The target is a bacterial non-canonical purine NTP pyrophosphatase.

Target sequence: MKSTISYVTGNPGKVWEVSRYIEAQVPDIHIEQANIDLVEPQDLDLKKIALAKATQAWEQIKKPLIVDDAGFFVEKYPNFPGFMSKFISLTIGMEGVMKLVQPGDRAFFRLFMVYMENPETYEFFEGRCDGSIATPTHEAHEGLPYDAIFSPDGSDKTYAEIKQIPGEDAKFAYRLKALQKFINSYKNKKEA

Starting minibinder sequence: RNKIFLSKEARKYIKRVARLIFEVLTDGDDDDEEIQEAIDNLDDEDADFDDFLAAFRLLRRLA

A model of the two together, with the target as the first chain:
Amino acid sequence: MKSTISYVTGNPGKVWEVSRYIEAQVPDIHIEQANIDLVEPQDLDLKKIALAKATQAWEQIKKPLIVDDAGFFVEKYPNFPGFMSKFISLTIGMEGVMKLVQPGDRAFFRLFMVYMENPETYEFFEGRCDGSIATPTHEAHEGLPYDAIFSPDGSDKTYAEIKQIPGEDAKFAYRLKALQKFINSYKNKKEA
Amino acid sequence: RNKIFLSKEARKYIKRVARLIFEVLTDGDDDDEEIQEAIDNLDDEDADFDDFLAAFRLLRRLA
């Protein structure tokens, strides 16, 4: 019998990636998409954002769920763009961002994932990928503009370039790092 | 489509970011009163998301 966990996202590509990764390691789990309307809180603390989203989602579906929240960060500007990452890309654009930074500036992606069984029982899982600002490329996927300007440590390529190389992106995927921590925690609890 | 909620602390931070972008992009030498007023008004409790969007679109003209 499979345990169903709802992945709260409007992005079916995320659901496909996450379900494949989890189900290969924990065949007892089935991942389904929960595409629901949420009030998106904006806060300097990504954990607070992720928890607020998880709490709202649970009130609507009343089932075990996963939600995540991520940001892009340039170390020389504390917390920036951070929770504003999408807003900044949609306003001043990547052209504007590139005037604020230089190649070699330290940067990272950071994600917090929440698994919530119920409002009293939840756990956070962090995923992070450190790297630097790179000369922009034109090949970022729509909706992922920071991929074109970020080169993860351990690679001489941008995220945009890496994601076009089959099998290479998993080495640097900050979401998969958080997801592995979830899987490990889930397996440990099931064995107890 | 998700709705956006901005806490008072988030509003103050966004204003600080807008000021930073303005100073960096102008090298501190621009006297554009429209942009400066738009930035100053961002932590007004009546400011809504459209006000934030408008202010940052003005900043885009400097980029």
């Amino acid at each position: 019998m499979k345990s169903t966990i709802s992945y709260v996202t409007g992005n079916p590509g995320k659901v496909w990636e996450v379900s494949r990764y989890i189900e290969a390691q924990v065949p007892d789990i089935h991942i389904e998409q929960a595409n629901i309307d949420l009030v998106e809180p904006q806060d300097l603390d990504l954990k607070k954002i992720a928890l607020a989203k998880a709490t709202q989602a649970w009130e609507q579906i009343k089932k075990p769920l996963i939600v995540d929240d991520a940001g892009f960060f340039v170390e020389k500007y504390p917390n920036f763009p951070g929770f504003m990452s999408k807003f900044i890309s949609l306003t001043i654009g990547m052209e504007g961002v590139m005037k604020l930074v230089q190649p070699g500036d330290r940067a990272f992606f950071r994600l917090f994932m929440v698994y919530m069984e119920n409002p009293e029982t939840y756990e956070f899982f962090e995923g992070r990928c450190d790297g630097s600002i790179a000369t922009p490329t034109h090949e970022a996927h729509e909706g992922l503009p920071y991929d074109a300007i970020f080169s993860p440590d351990g690679s001489d390529k941008t995220y945009a370039e890496i994601k076009q190389i089959p099998g290479e992106d998993a080495k640097f995927a900050y979401r998969l790092k958080a997801l592995q921590k979830f899987i490990n925690s889930y397996k440990n609890k099931k064995e107890a | 489509r998700n709705k956006i909620f901005l806490s008072k602390e988030a509003r103050k931070y966004i204003k600080r970011v807008a000021r930073l972008i303005f100073e960096v992009l102008t090298d501190g030498d621009d006297d554009d009163e429209e942009i400066q007023e738009a930035i100053d008004n961002l932590d007004d409790e009546d400011a809504d998301f459209d006000d934030f969007l408008a202010a940052f679109r003005l900043l885009r003209r400097l980029a």

All structures and binding effects described here are computed predictions, and none has been measured.

## N2M

Would you say N2M pushes the binder's affinity up or down? Neither direction, the prediction suggests. The binder's loop residue Asn2 rests against target Leu38 and Glu40, hydrogen bonding to the backbone of the former and also to the latter. Methionine holds no steady contact, and binder Lys3 and Ile4 also lose contacts there. These losses seem to cost little, and the starting design remains the running best.

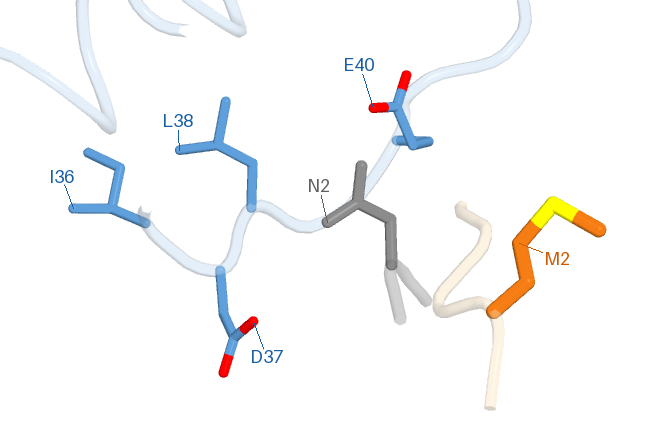
N2M is shown with the old side chain in gray, the new one in orange, and target residues including Leu38 and Glu40 in blue. Each close-up shows one of several predicted models, with close polar atoms joined by dashes; only those that persist from model to model count as bonds in the text.

## V17Y and I21F

If the running best acquires V17Y and I21F, which way does binding move? Downward, according to the model. In the binder's first helix, Val17 meets target Phe80 and Met84, while Ile21 meets target Leu100. Tyr17 gives up Met84 for target Tyr77 and a hydrogen bond to the Pro78 backbone, and Phe21 adds Phe80. The rings may be too bulky for this patch, though neither can be blamed alone. Both are dropped.

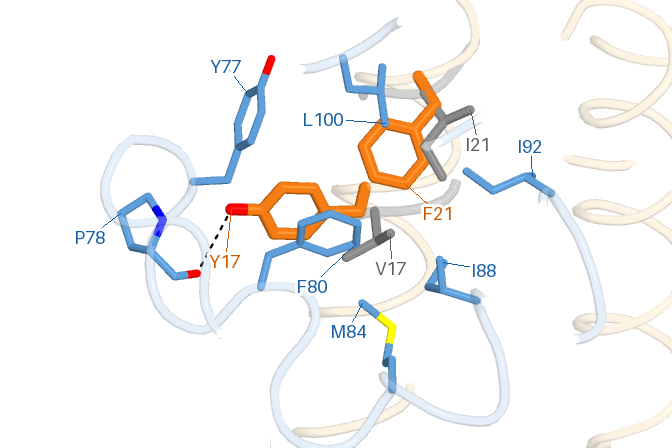
V17Y and I21F are shown with target Tyr77, Pro78, Phe80, Met84 and Leu100.

## N2R and E37D

In the model, do N2R and E37D tighten or loosen the complex? Neither; it stays about the same. Binder Arg2 forms a salt bridge with target Glu40 but gives up asparagine's hold on target Leu38, perhaps an even trade. Binder position 37, in the second helix, has no steady target contact with either acid. Neither substitution is kept.

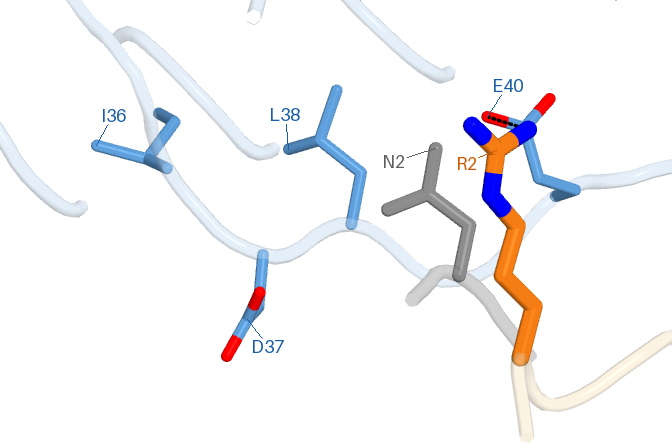
N2R is shown with target Ile36, Asp37, Leu38 and Glu40.

## R1K and S7H

Is binding gained or reduced with R1K and S7H? Reduced, in the prediction. Before and after, these binder loop positions only graze the target, position 1 at Asp37 and position 7 at Gln42. Binder Ile4 slips off target Glu40, but the contacts offer no clear explanation. The mutant is set aside.

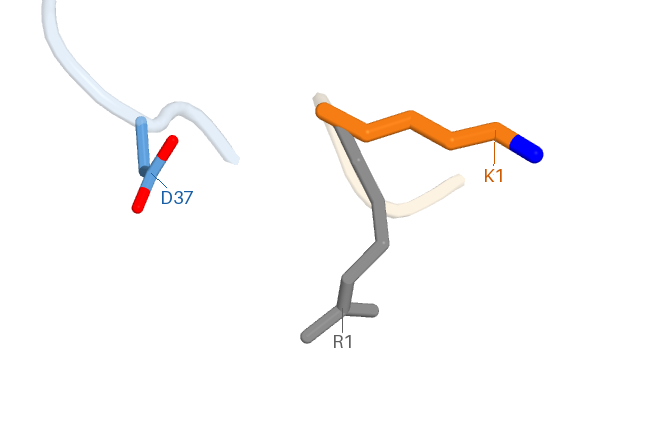
R1K is shown beside target Asp37.

## F5Y and L59W

What do F5Y and L59W do to binding? They are predicted to impair it severely. Phe5, in the binder's strand, pairs backbone to backbone with target Glu40 and Gln42, and Leu59 in the third helix just brushes target Ile92. The mutant cannot be placed reliably on the target, so there are no new contacts to interpret. Either larger side chain might disturb the fit or the fold, and both are discarded.

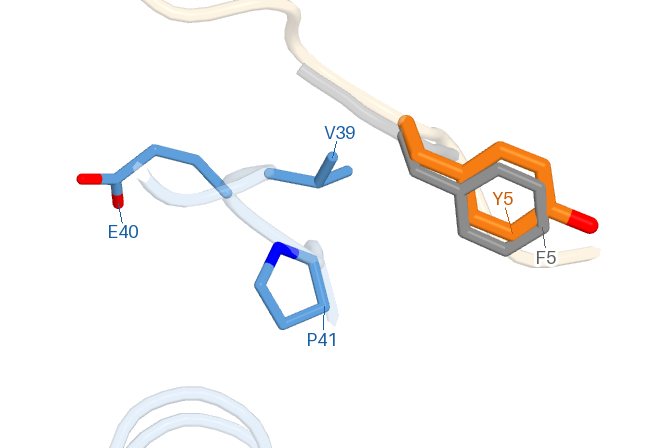
F5Y is shown with target Val39, Glu40 and Pro41.

## F5V and A10G

Do you expect F5V and A10G to push affinity up or down? Down, the model says. Binder Val5 preserves the strand pairing and adds contact with target Val39. In the first helix, Ala10 sits against target Gln42 and Phe83, whereas glycine scarcely reaches Gln42. Losing that methyl group and making the helix more flexible could explain the decline, as could losing the Phe5 ring. Neither substitution stays.

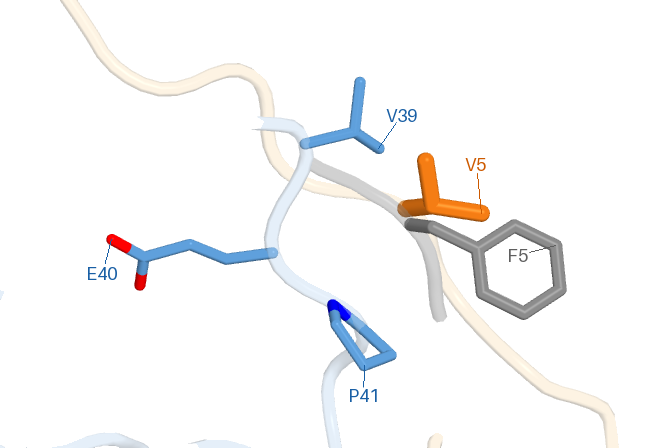
F5V is shown with target Val39, Glu40 and Pro41.

## L20F

Does L20F tighten or loosen the modelled complex? Neither, to any clear degree. Leucine and phenylalanine both reach target Tyr77 from the binder's first helix. Meanwhile binder Ile4 leaves target Glu40, and binder Tyr13 loses its hydrogen bond to the target's Phe80 backbone. A ring seems to offer no net advantage, so Leu20 remains.

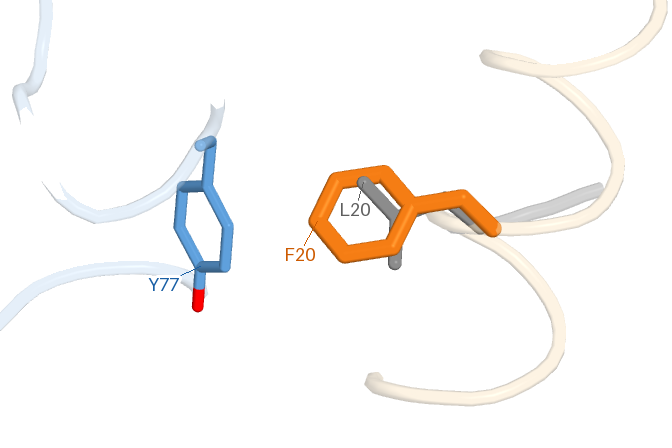
L20F is shown beside target Tyr77.

## I21D

Suppose the running best takes on I21D: where does binding go? Sharply downward, by prediction. Binder Ile21 lies against target Leu100, and with aspartate no dependable bound arrangement emerges. A carboxylate is costly to strip of water, and a hydrophobic neighbour offers nothing in return, which probably explains the loss. Ile21 stays.

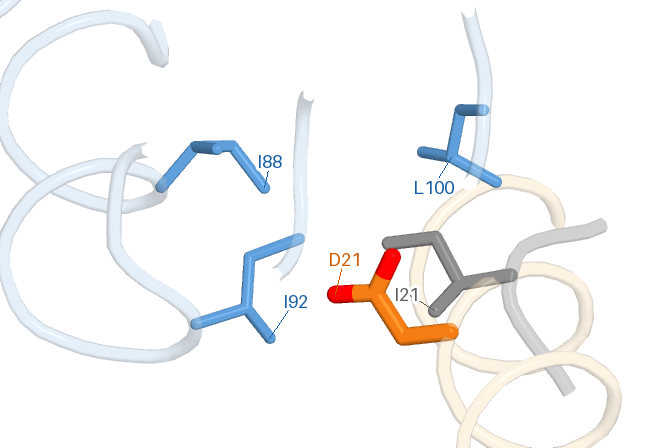
I21D is shown with target Ile88, Ile92 and Leu100.

## F56Q and A63L

Is predicted binding gained or reduced with F56Q and A63L? Reduced. From the binder's third helix, Phe56 spans target Met84, Phe87, Ile88 and Thr91, of which glutamine retains only Thr91. At the binder's end, Leu63 trades alanine's backbone hydrogen bond to target Lys99 for packing against Ile92, Glu95, Gly96 and Lys99. Binder Phe52 also picks up target Met84, but the missing ring plausibly outweighs these additions. The pair is dropped.

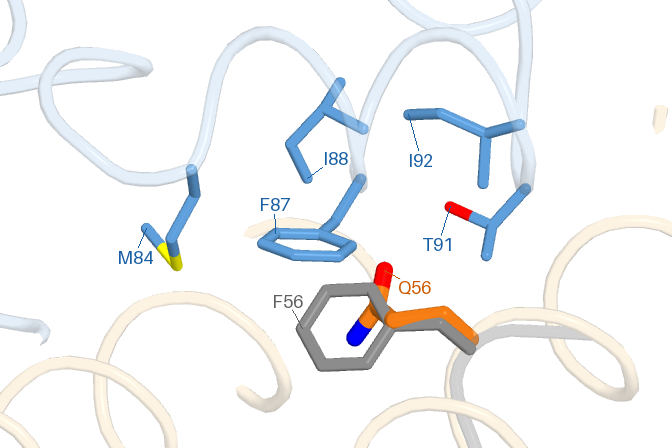
F56Q is shown with target Met84, Phe87, Ile88 and Thr91.

## Y13F and R57L

How do Y13F and R57L affect binding? They enhance it in the model. Tyr13, in the binder's first helix, nestles among target Leu44, Asn79, Phe83 and Met84 and hydrogen bonds to the backbone of Pro78, Asn79 and Phe80. Phenylalanine forfeits those bonds, keeps the packing and extends it to Phe80. In the third helix, Arg57 has no steady target partner, whereas leucine meets target Thr91. Added nonpolar contact at either site may be responsible. Both substitutions enter the running best.

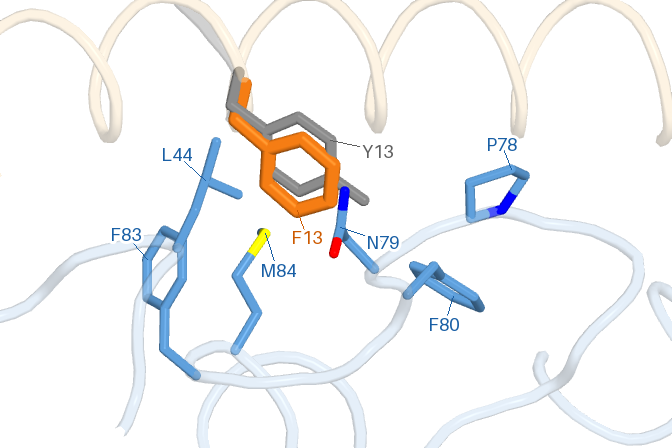
Y13F is shown with target Leu44, Asn79, Phe80, Phe83 and Met84.

## L6Y

In your view, does L6Y move affinity up or down? Up, as computed. This binder strand position leans on target Gln42 both before and after. Tyrosine's flat, partly polar side chain may suit the glutamine amide better, though the contacts alone do not explain the gain. Tyr6 is carried forward.

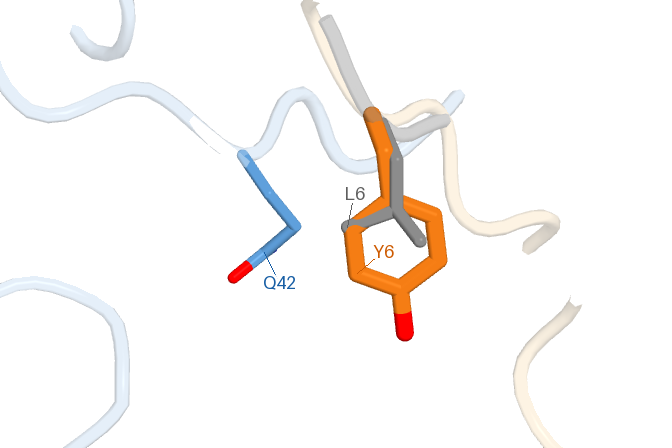
L6Y is shown beside target Gln42.

## L62M

If L62M joins the running best, which direction does binding take? Probably none; the prediction stays flat. Near the end of the binder's third helix, leucine and methionine alike only skim target Lys99, so this swap of similar side chains likely has little to act on. Leu62 is retained.

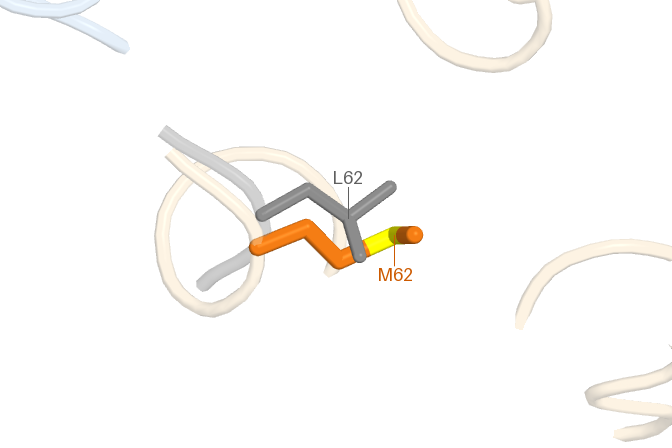
L62M is shown with no target residue close enough to be drawn.

## I21N and L53F

Do I21N and L53F make the modelled complex tighter or looser? Much looser. Binder Asn21 hardly reaches target Ile92 and Leu100, giving up isoleucine's packing on the latter. In the third helix, Phe53 turns leucine's glancing contacts into packing against target Phe87, Leu90 and Thr91, while binder Ser7, Ala10 and Arg60 lose contacts. As with I21D, polarity at position 21 is a likely cause, although Phe53 may contribute. Neither is kept.

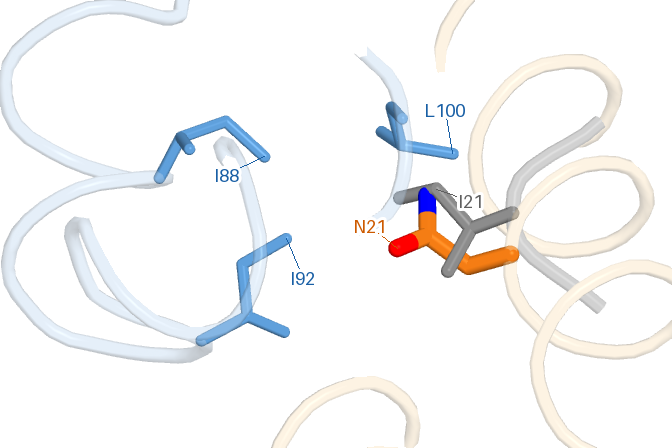
I21N is shown with target Ile88, Ile92 and Leu100.

## L25I

Does L25I gain binding or reduce it? Neither; predicted binding is about the same. Leu25, in the binder's first helix, rests on target Lys99, which isoleucine only grazes. That contact apparently contributes little by itself, and the running best is unchanged.

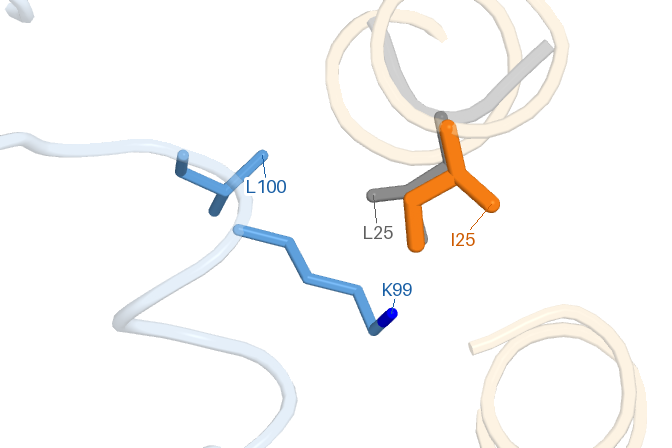
L25I is shown with target Lys99 and Leu100.

## L25F and A63L

Can you say what L25F and A63L do to binding? They are predicted to enhance it. Binder Phe25 keeps target Lys99 and also reaches Ile92 and Gly96. Binder Leu63 exchanges the backbone hydrogen bond to Lys99 for packing against target Glu95, Gly96 and Lys99. Glycine leaves room on a helix surface, which these larger side chains may fill. A63L also appears in the weaker F56Q mutant, and neither substitution is tested alone, so credit goes to the pair. Both are kept.

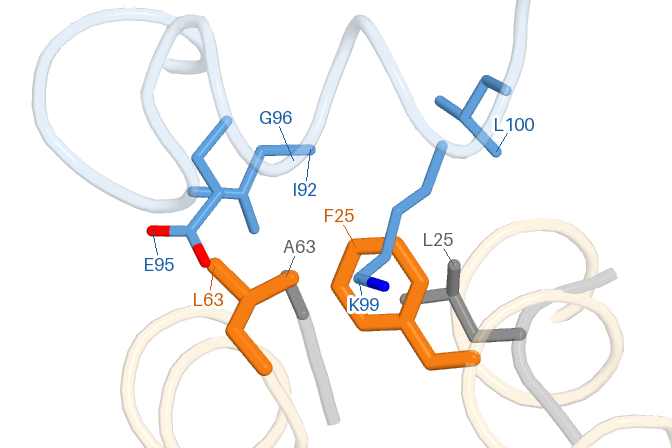
L25F and A63L are shown with target Ile92, Glu95, Gly96 and Lys99.

## What the target favors

The best design overall carries L6Y, Y13F, L25F, R57L and A63L, and is predicted to bind far better than the start.

Its sequence: RNKIFYSKEARKFIKRVARLIFEVFTDGDDDDEEIQEAIDNLDDEDADFDDFLAAFLLLRRLL

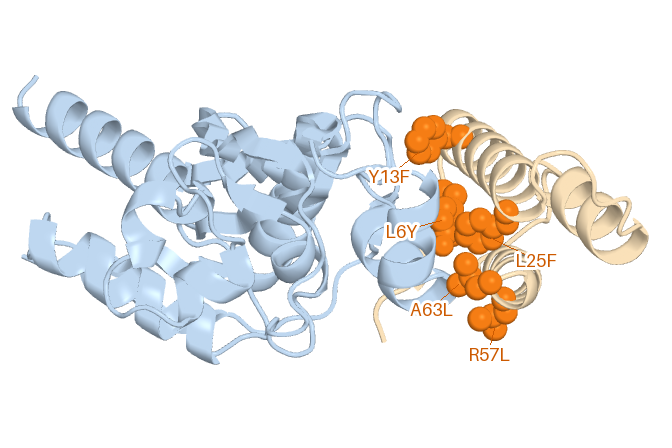
The whole final complex is shown with the target in pale blue, the binder in pale orange, and side chains that differ from the start as orange spheres.

The predictions favor a binder whose strand pairs with target Glu40 and Gln42 through the backbone of positions 3 and 5, with Tyr6 lying against Gln42. Beside it, they favor a hydrophobic face: binder Phe13 against the target's Asn79 to Met84 stretch, Phe56 across target Met84, Phe87, Ile88 and Thr91, and Ile21 against target Ile92 and Leu100. Binder Leu57 at target Thr91, and Phe25 and Leu63 around target Gly96, extend that face, though each is supported only as part of a pair.

The clearest thing to avoid is aspartate at binder position 21, and probably polar residues there generally. Paired substitutions also caution against a polar residue at 56, glycine at 10, rings at both 17 and 21, F5Y with L59W, and R1K with S7H. Extra bulk is not enough in itself: the predictions favor it where it extends nonpolar contact while preserving the packing already there.